Mutations in a minibinder against a WYL domain-containing protein

Target, a WYL domain-containing protein from Ectothiorhodospiraceae (possibly a single domain of it): MDKSSFRENTRYAIALKDEKGKVRPANIYVYKLHDDFMVARFTDKSGTLHKIAYGDVTKIVKSTEVDPKARFFVPEILLAAKTWQGRTSMQAYGSSPRVGK

Starting binder, 83 residues: SQKERDAKRLIKLIEEGKIKEILEFKKEKEREGKLTFQLEAFFRVIRLYGIDLSKPSDNLERVVKSEDFKKTKRDVLEKFKNQ

The predicted pose of the binder on its target:
């Protein structure tokens, strides 16, 4: 899919392709949209931030805009494109509950 | 709150340039499972400026003067004012 398919502060049920090319269901909360990727968390997990390429999303099953009062705070530096340069993902940290909400 | 005290403690350590104490603080929060986004934001700023906390010969002057640090400090402290 592409950037125009997504909105910030919105939850999505998606079909997401992993490293092996397998497509799996995922539930995400989108914090920030960049040109080729978004910064999101998996809502059924600890809330670790992930870089998700739009090209790895094959389908949006459902979308729900999150009420401003229920939105999570994340310091802007963690969402900035420069913070995500390279292929670094906080998923290497994501088996641990390191959530800033 | 404890989260606010932790963030203020980390900010103070960074402003005072206490690299060894910053590393010890990070390790403690990692062991406790309490390395929150508010705290990780500051470690990410330090990393963006090329500082390796395991190398005590570095200094944090560039970080403390940076707009990235100042903005992050404002973001985190404002979050606690609005709770």
């Amino acid at each position: 899919m592409d950037k125009s398919s997504f909105r910030e502060n919105t939850r999505y049920a998606i079909a997401l392709k992993d490293e092996k090319g397998k497509v799996r269901p995922a539930n995400i909360y989108v914090y920030k949209l960049h040109d080729d990727f978004m910064v999101a968390r998996f809502t059924d997990k600890s809330g670790t931030l992930h870089k998700i390429a739009y090209g790895d999303v094959t389908k949006i099953v459902k979308s729900t805009e999150v009420d401003p009062k229920a939105r999570f705070f994340v310091p802007e530096i963690l969402l900035a494109a420069k913070t995500w340069q390279g292929r670094t993902s906080m998923q290497a940290y994501g088996s641990s509950p390191r959530v800033g909400k | 709150s404890q989260k606010e005290r932790d963030a203020k403690r980390l900010i103070k350590l960074i402003e005072e340039g206490k690299i060894k104490e910053i590393l010890e603080f990070k390790k403690e929060k990692e062991r406790e499972g309490k390395l929150t986004f508010q705290l990780e934001a500051f470690f990410r700023v330090i990393r963006l400026y090329g500082i390796d906390l395991s190398k005590p010969s570095d200094n944090l002057e560039r970080v403390v003067k940076s707009e990235d640090f100042k903005k992050t400090k404002r973001d985190v402290l404002e979050k606690f004012k609005n709770q």

The site centres on a largely hydrophobic stretch of the target, Phe73 to Leu78, together with Leu49, Lys82 and Thr83. The binder meets it mainly with helices 3 and 5. All structures and outcomes are computed, and none is confirmed by experiment. Each step mutates the binder and compares it with the reference, the best design so far, which is initially the starting sequence.

Step 1, F37R, replaces a helix 3 phenylalanine that rests against target Leu49, Val74, Leu78 and Val99. The binder is predicted to hold the target far more loosely than the reference does. No reliable complex emerges, probably because a charged side chain suits this nonpolar patch poorly.

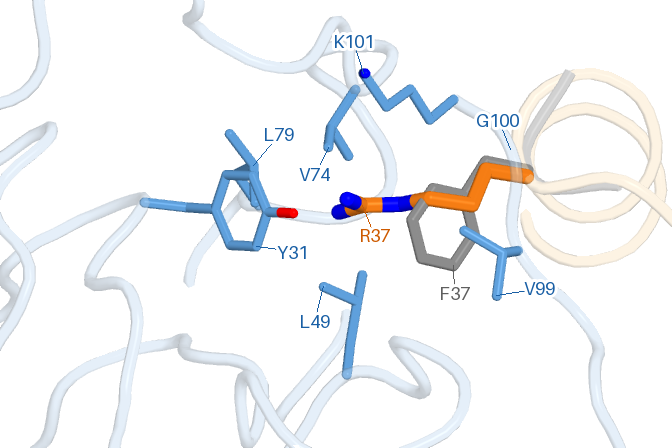
F37R overlaid on the reference pose near target Leu49, Val74 and Val99, with the old side chain gray, the new one orange and target residues blue. The close-ups each come from a single predicted structure, whose polar contacts are dashed; the text counts only contacts that most of the models share.

Step 2 combines F37P, at that same patch, with E30L in helix 2, where Glu30 has no lasting target contact. The pair is likely very detrimental to binding. The binder's placement becomes uncertain. Proline lacks a backbone amide hydrogen and may distort helix 3, although this step cannot separate the mutations.

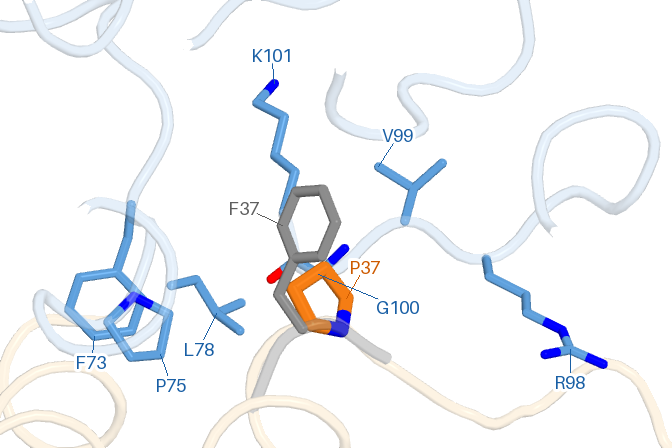
F37P overlaid on the reference pose near target Phe73, Pro75 and Leu78.

Step 3 makes D68E and K79E in helix 5. Binder Asp68 touches target Ile77 and forms a salt bridge with target Lys82, while binder Lys79 lies against target Phe73. Predicted affinity turns out lower, with no well-defined binding mode. A longer acid may fit poorly at position 68, but either mutation could contribute.

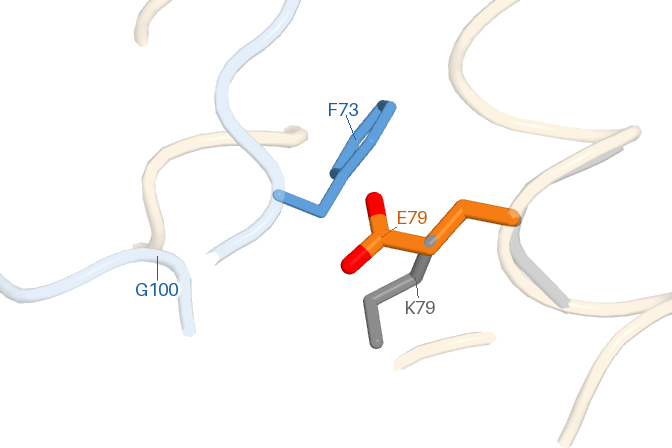
K79E overlaid on the reference pose beside target Phe73 and Gly100.

Step 4 pairs E30Y with K71R. Binder Glu30 makes no persistent contact, and Lys71 only grazes target Glu76. The modelled binder holds on about as tightly as the reference does. Neither new side chain settles against the target, which suggests that both positions are peripheral.

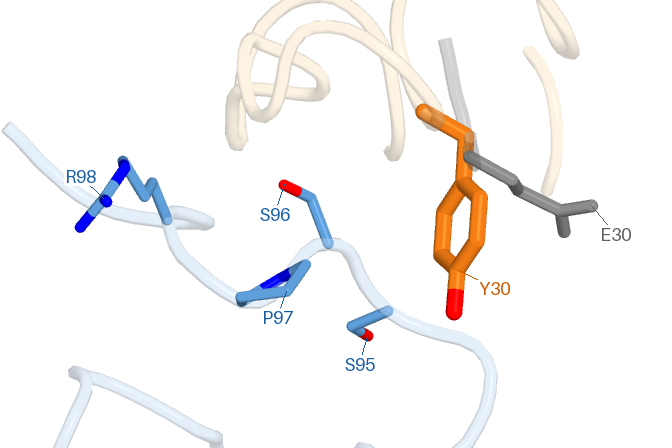
E30Y with target Ser95, Ser96, Pro97 and Arg98.

Step 5 makes F37A, removing the ring from the hydrophobic patch, and E40L, replacing a helix 3 glutamate that brushes target Leu78 and Met90. Together they are likely neutral for binding. Ala37 keeps only faint contacts, while Leu40 sits against target Leu78, Met90 and Ala92. The new packing may offset the loss of the ring.

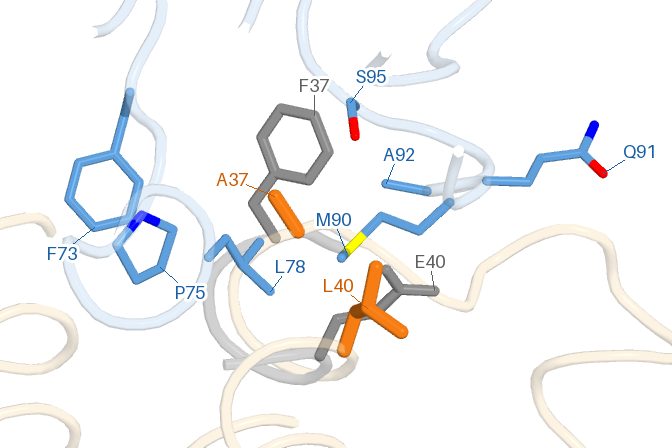
F37A and E40L with target Phe73, Leu78, Met90 and Ala92.

Step 6 applies F37P alone, at the position facing target Leu49, Val74, Leu78 and Val99. Computed affinity is far lower, and no dependable pose is found. Proline is thus sufficient for a loss like that in step 2, plausibly through its effect on the helix backbone.

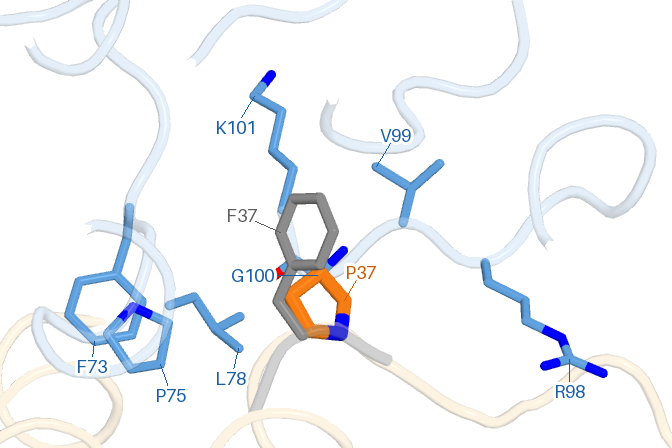
F37P superimposed on the reference pose near target Pro75, Leu78 and Val99.

Step 7 combines Q38Y and E40L in helix 3. Binder Gln38 lies against target Phe73, and Glu40 skims target Leu78 and Met90. The binder is predicted to hold on more tightly, and this variant becomes the reference. Tyr38 keeps the contact with target Phe73, and Leu40 meets target Ala92. Binder Phe37 gains a backbone hydrogen bond to target Ser95 and leaves target Val74. Aromatic pairing at 38 and a nonpolar surface at 40 may both help, but their shares are unresolved.

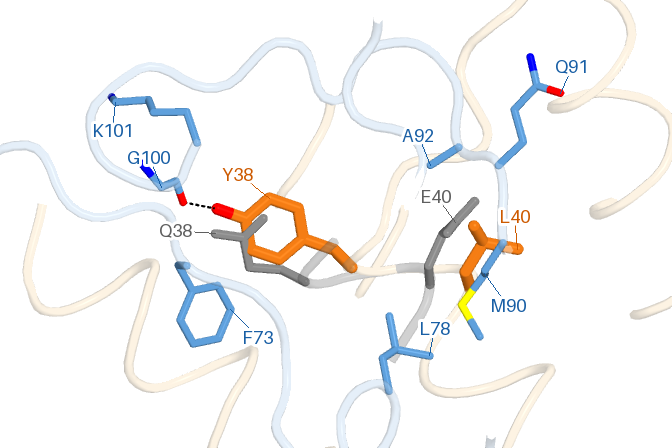
Q38Y and E40L with target Phe73, Leu78, Met90 and Ala92.

Step 8 makes K3T and V76R. Binder Lys3, in helix 1, hydrogen-bonds to the backbone of target Gly94, and binder Val76, in helix 5, rests on target Pro75. The pair is expected to harm binding severely, and the complex is no longer reliably placed. A bulky charge against the target proline is a plausible cause, though neither mutation is isolated.

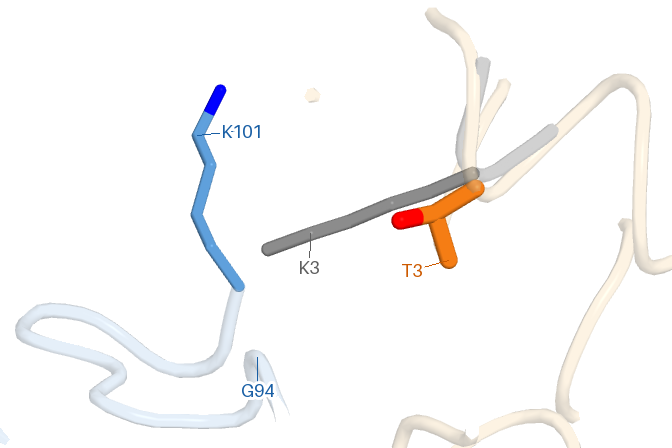
K3T overlaid on the reference pose near target Gly94 and Lys101.

Step 9 applies K79E alone, where the lysine touches target Phe73 and Gly100. Predicted affinity is essentially unchanged, and the reference stays. Glu79 still lies against target Phe73, while binder Leu40 shifts from target Ala92 to Met90. This tolerance points toward D68E as the liability in step 3, although the background differs.

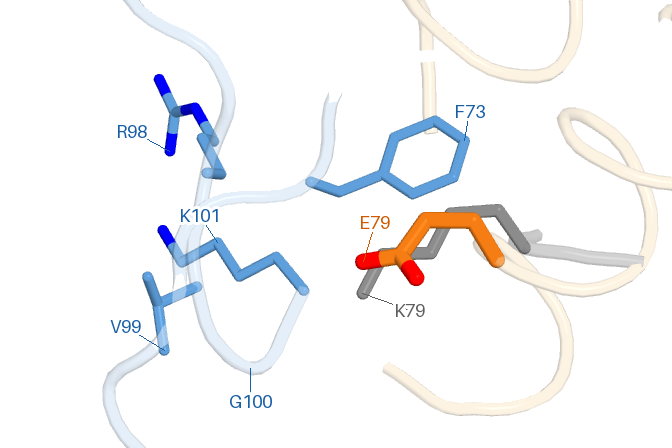
K79E with target Phe73, Arg98 and Gly100.

Step 10 pairs K3Y, at the lysine bonded to target Gly94, with A41E, at a helix 3 alanine nestled against target Pro75 and Leu78. The binder is expected to grip far more loosely than the reference. No trustworthy pose remains. Glutamate probably brings too much bulk and charge to a snug nonpolar contact, though K3Y may contribute.

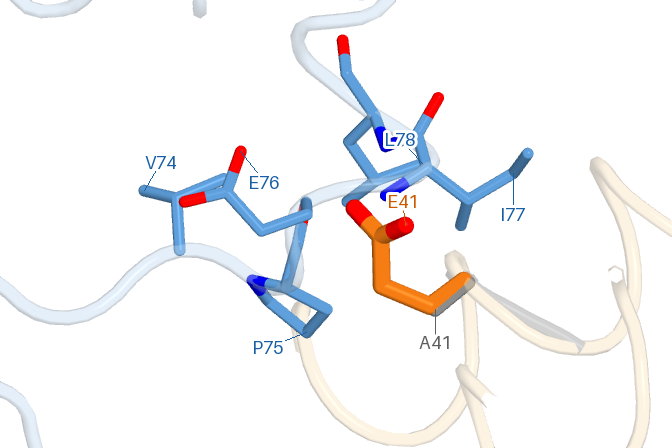
A41E overlaid on the reference pose along target Val74 to Leu78.

Step 11, R47E, reverses the charge of a helix 3 residue with no stable target contact. It is likely beneficial for binding and is carried into the new reference. Glu47 forms a salt bridge with target Arg87, which binder Arg44 now also touches. Binder Thr36 and Leu40 lose their respective contacts with target Gly94 and Ala92. Exchanging a potential repulsion for an attraction probably explains the gain.

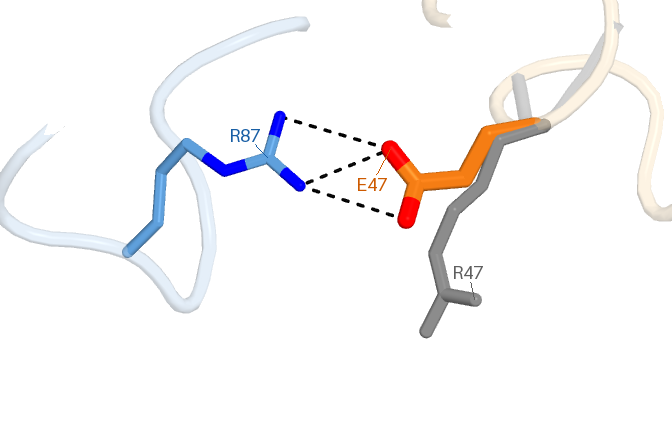
R47E with target Arg87.

Step 12, D75E, lengthens a helix 5 acid that hydrogen-bonds to the backbone of target Glu76. Computed affinity stays about level, so the mutation is not kept. Glu75 retains the bond and lies against target Phe73, Pro75 and Glu76. Binder Phe37 regains target Val74, while binder Val76 leaves target Pro75. That loss and the nearby negative charge of target Glu76 may cancel the added packing.

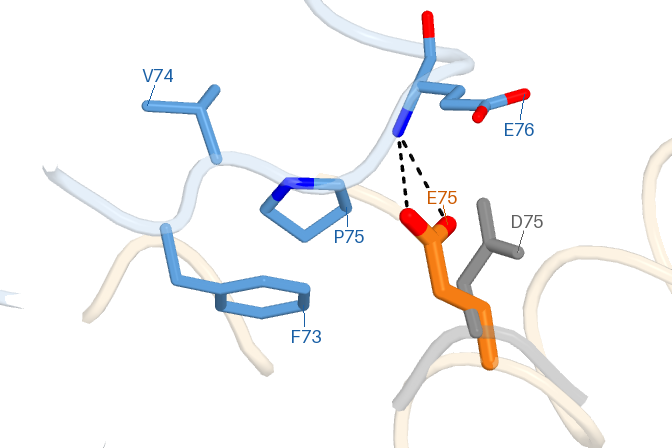
D75E with target Phe73, Val74, Pro75 and Glu76.

Step 13 makes L35I and T72V. Binder Leu35, in a loop, shares a backbone hydrogen bond with target Tyr93, and Thr72, in helix 5, grazes target Ile77. The modelled binder holds on more loosely than the reference does. The loop bond survives, Val72 presses on target Ile77, and binder Leu40 reaches target Leu78. However, binder Asp75 loses its bond to target Glu76, and binder Val76 leaves target Pro75. Helix 5 may be seated less well, through either mutation.

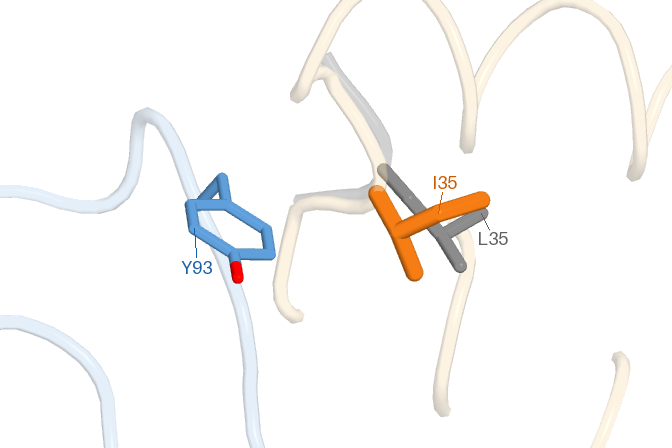
L35I with target Tyr93.

Step 14 combines F37P and T72I. Binder Phe37 now contacts target Leu49, Leu78 and Ala92, while Thr72 just reaches target Ile77. The pair is likely very damaging to binding. The pose is unreliable, as with the earlier prolines, so little can be inferred about Ile72.

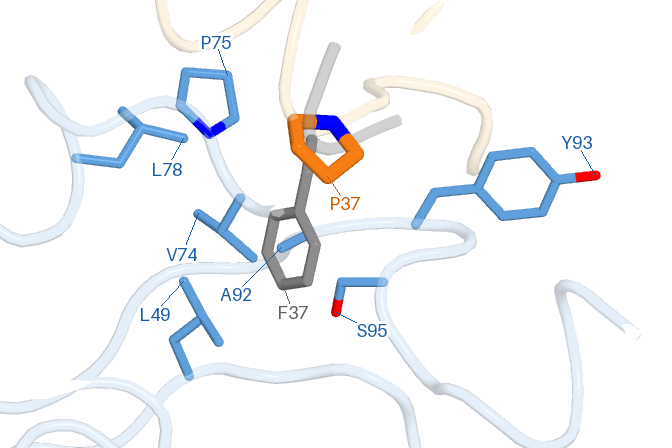
F37P with target Leu49, Leu78 and Ala92.

Step 15 makes F37L, at the same hydrophobic contact, and E47I, at the salt bridge to target Arg87. Predicted affinity turns out lower. Leu37 touches target Val74, Leu78 and Ala92 but not Leu49, Ile47 finds no steady partner, and binder Arg44 leaves target Thr83. The missing salt bridge is a likely cause, with a possible further cost from the smaller residue at 37.

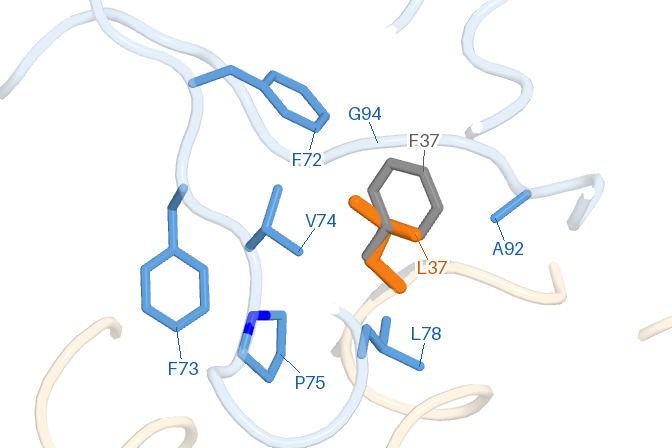
F37L with target Val74, Leu78 and Ala92.

Step 16 pairs K3E with D75E. Binder Lys3 now touches target Lys101 and bonds to its backbone, while Asp75 bonds to the backbone of target Glu76. The binder is predicted to hold on about as tightly as the reference. Glu3 makes no lasting contact, and the other changes repeat those of step 12. Lys3 therefore seems dispensable here, which casts suspicion on V76R and A41E in steps 8 and 10.

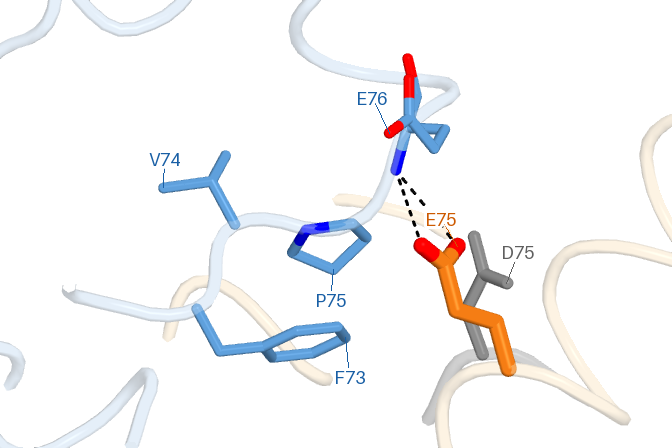
D75E beside target Phe73 to Glu76.

Step 17 makes L35V, in the loop bonded to target Tyr93, and V45L, where helix 3 meets target Ile77. The pair is likely neutral for binding. Both contacts persist, binder Phe37 adds target Gly47 and Val74, and binder Leu40 adds target Leu78. Binder Arg44, Leu48 and Asp75 lose their respective links to target Thr83, Ile77 and Glu76, so gains and losses may balance.

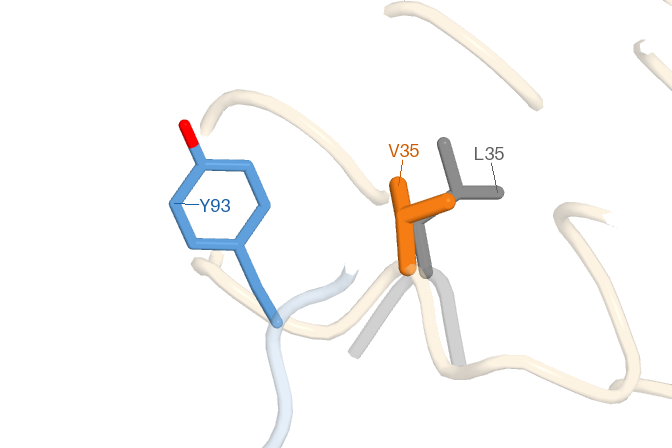
L35V with target Tyr93.

Step 18 combines K3E, at the contact with target Lys101, and A41E, at the contact with target Pro75 and Leu78. Computed affinity is far lower, with no credible pose. Because K3E is tolerated in step 16, glutamate crowded into position 41 is the likelier cause.

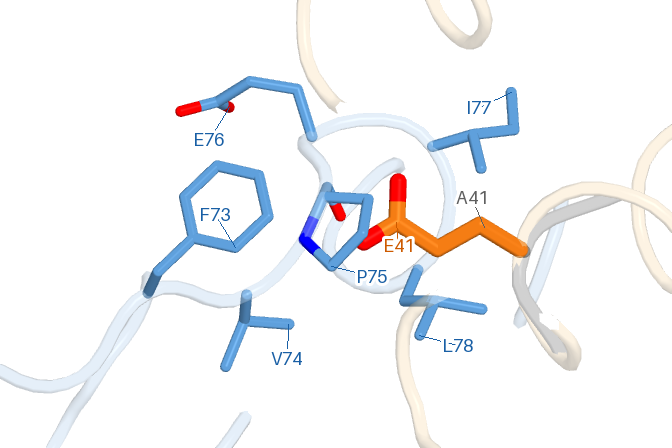
A41E overlaid on the reference pose along target Phe73 to Leu78.

The best design overall is the step 11 variant, which carries Q38Y, E40L and R47E and is predicted to bind far better than the start: SQKERDAKRLIKLIEEGKIKEILEFKKEKEREGKLTFYLLAFFRVIELYGIDLSKPSDNLERVVKSEDFKKTKRDVLEKFKNQ

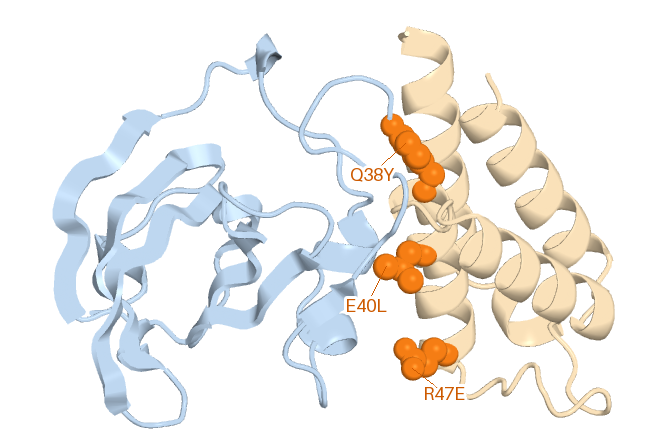
The whole final complex, with the target pale blue, the binder pale orange and the Q38Y, E40L and R47E side chains as orange spheres.

The predictions favor a nonpolar face on binder helix 3, with Phe37 against target Leu49, Leu78 and Ala92, a small Ala41 against target Pro75 and Leu78, and aliphatic residues at 45 and 48 against target Ile77. Tyrosine at 38, beside target Phe73, and leucine at 40 are favored as a pair. Around this core they favor acids facing the target's basic residues, most clearly Glu47 opposite target Arg87 and probably Asp68 opposite target Lys82. Helix 5 appears best served by a compact hydrophobic residue at 76 and either acid at 75, while positions 3 and 79 tolerate charge reversal. The predictions argue against proline or arginine at 37 and, on the evidence of paired mutations, against glutamate at 41 and arginine at 76.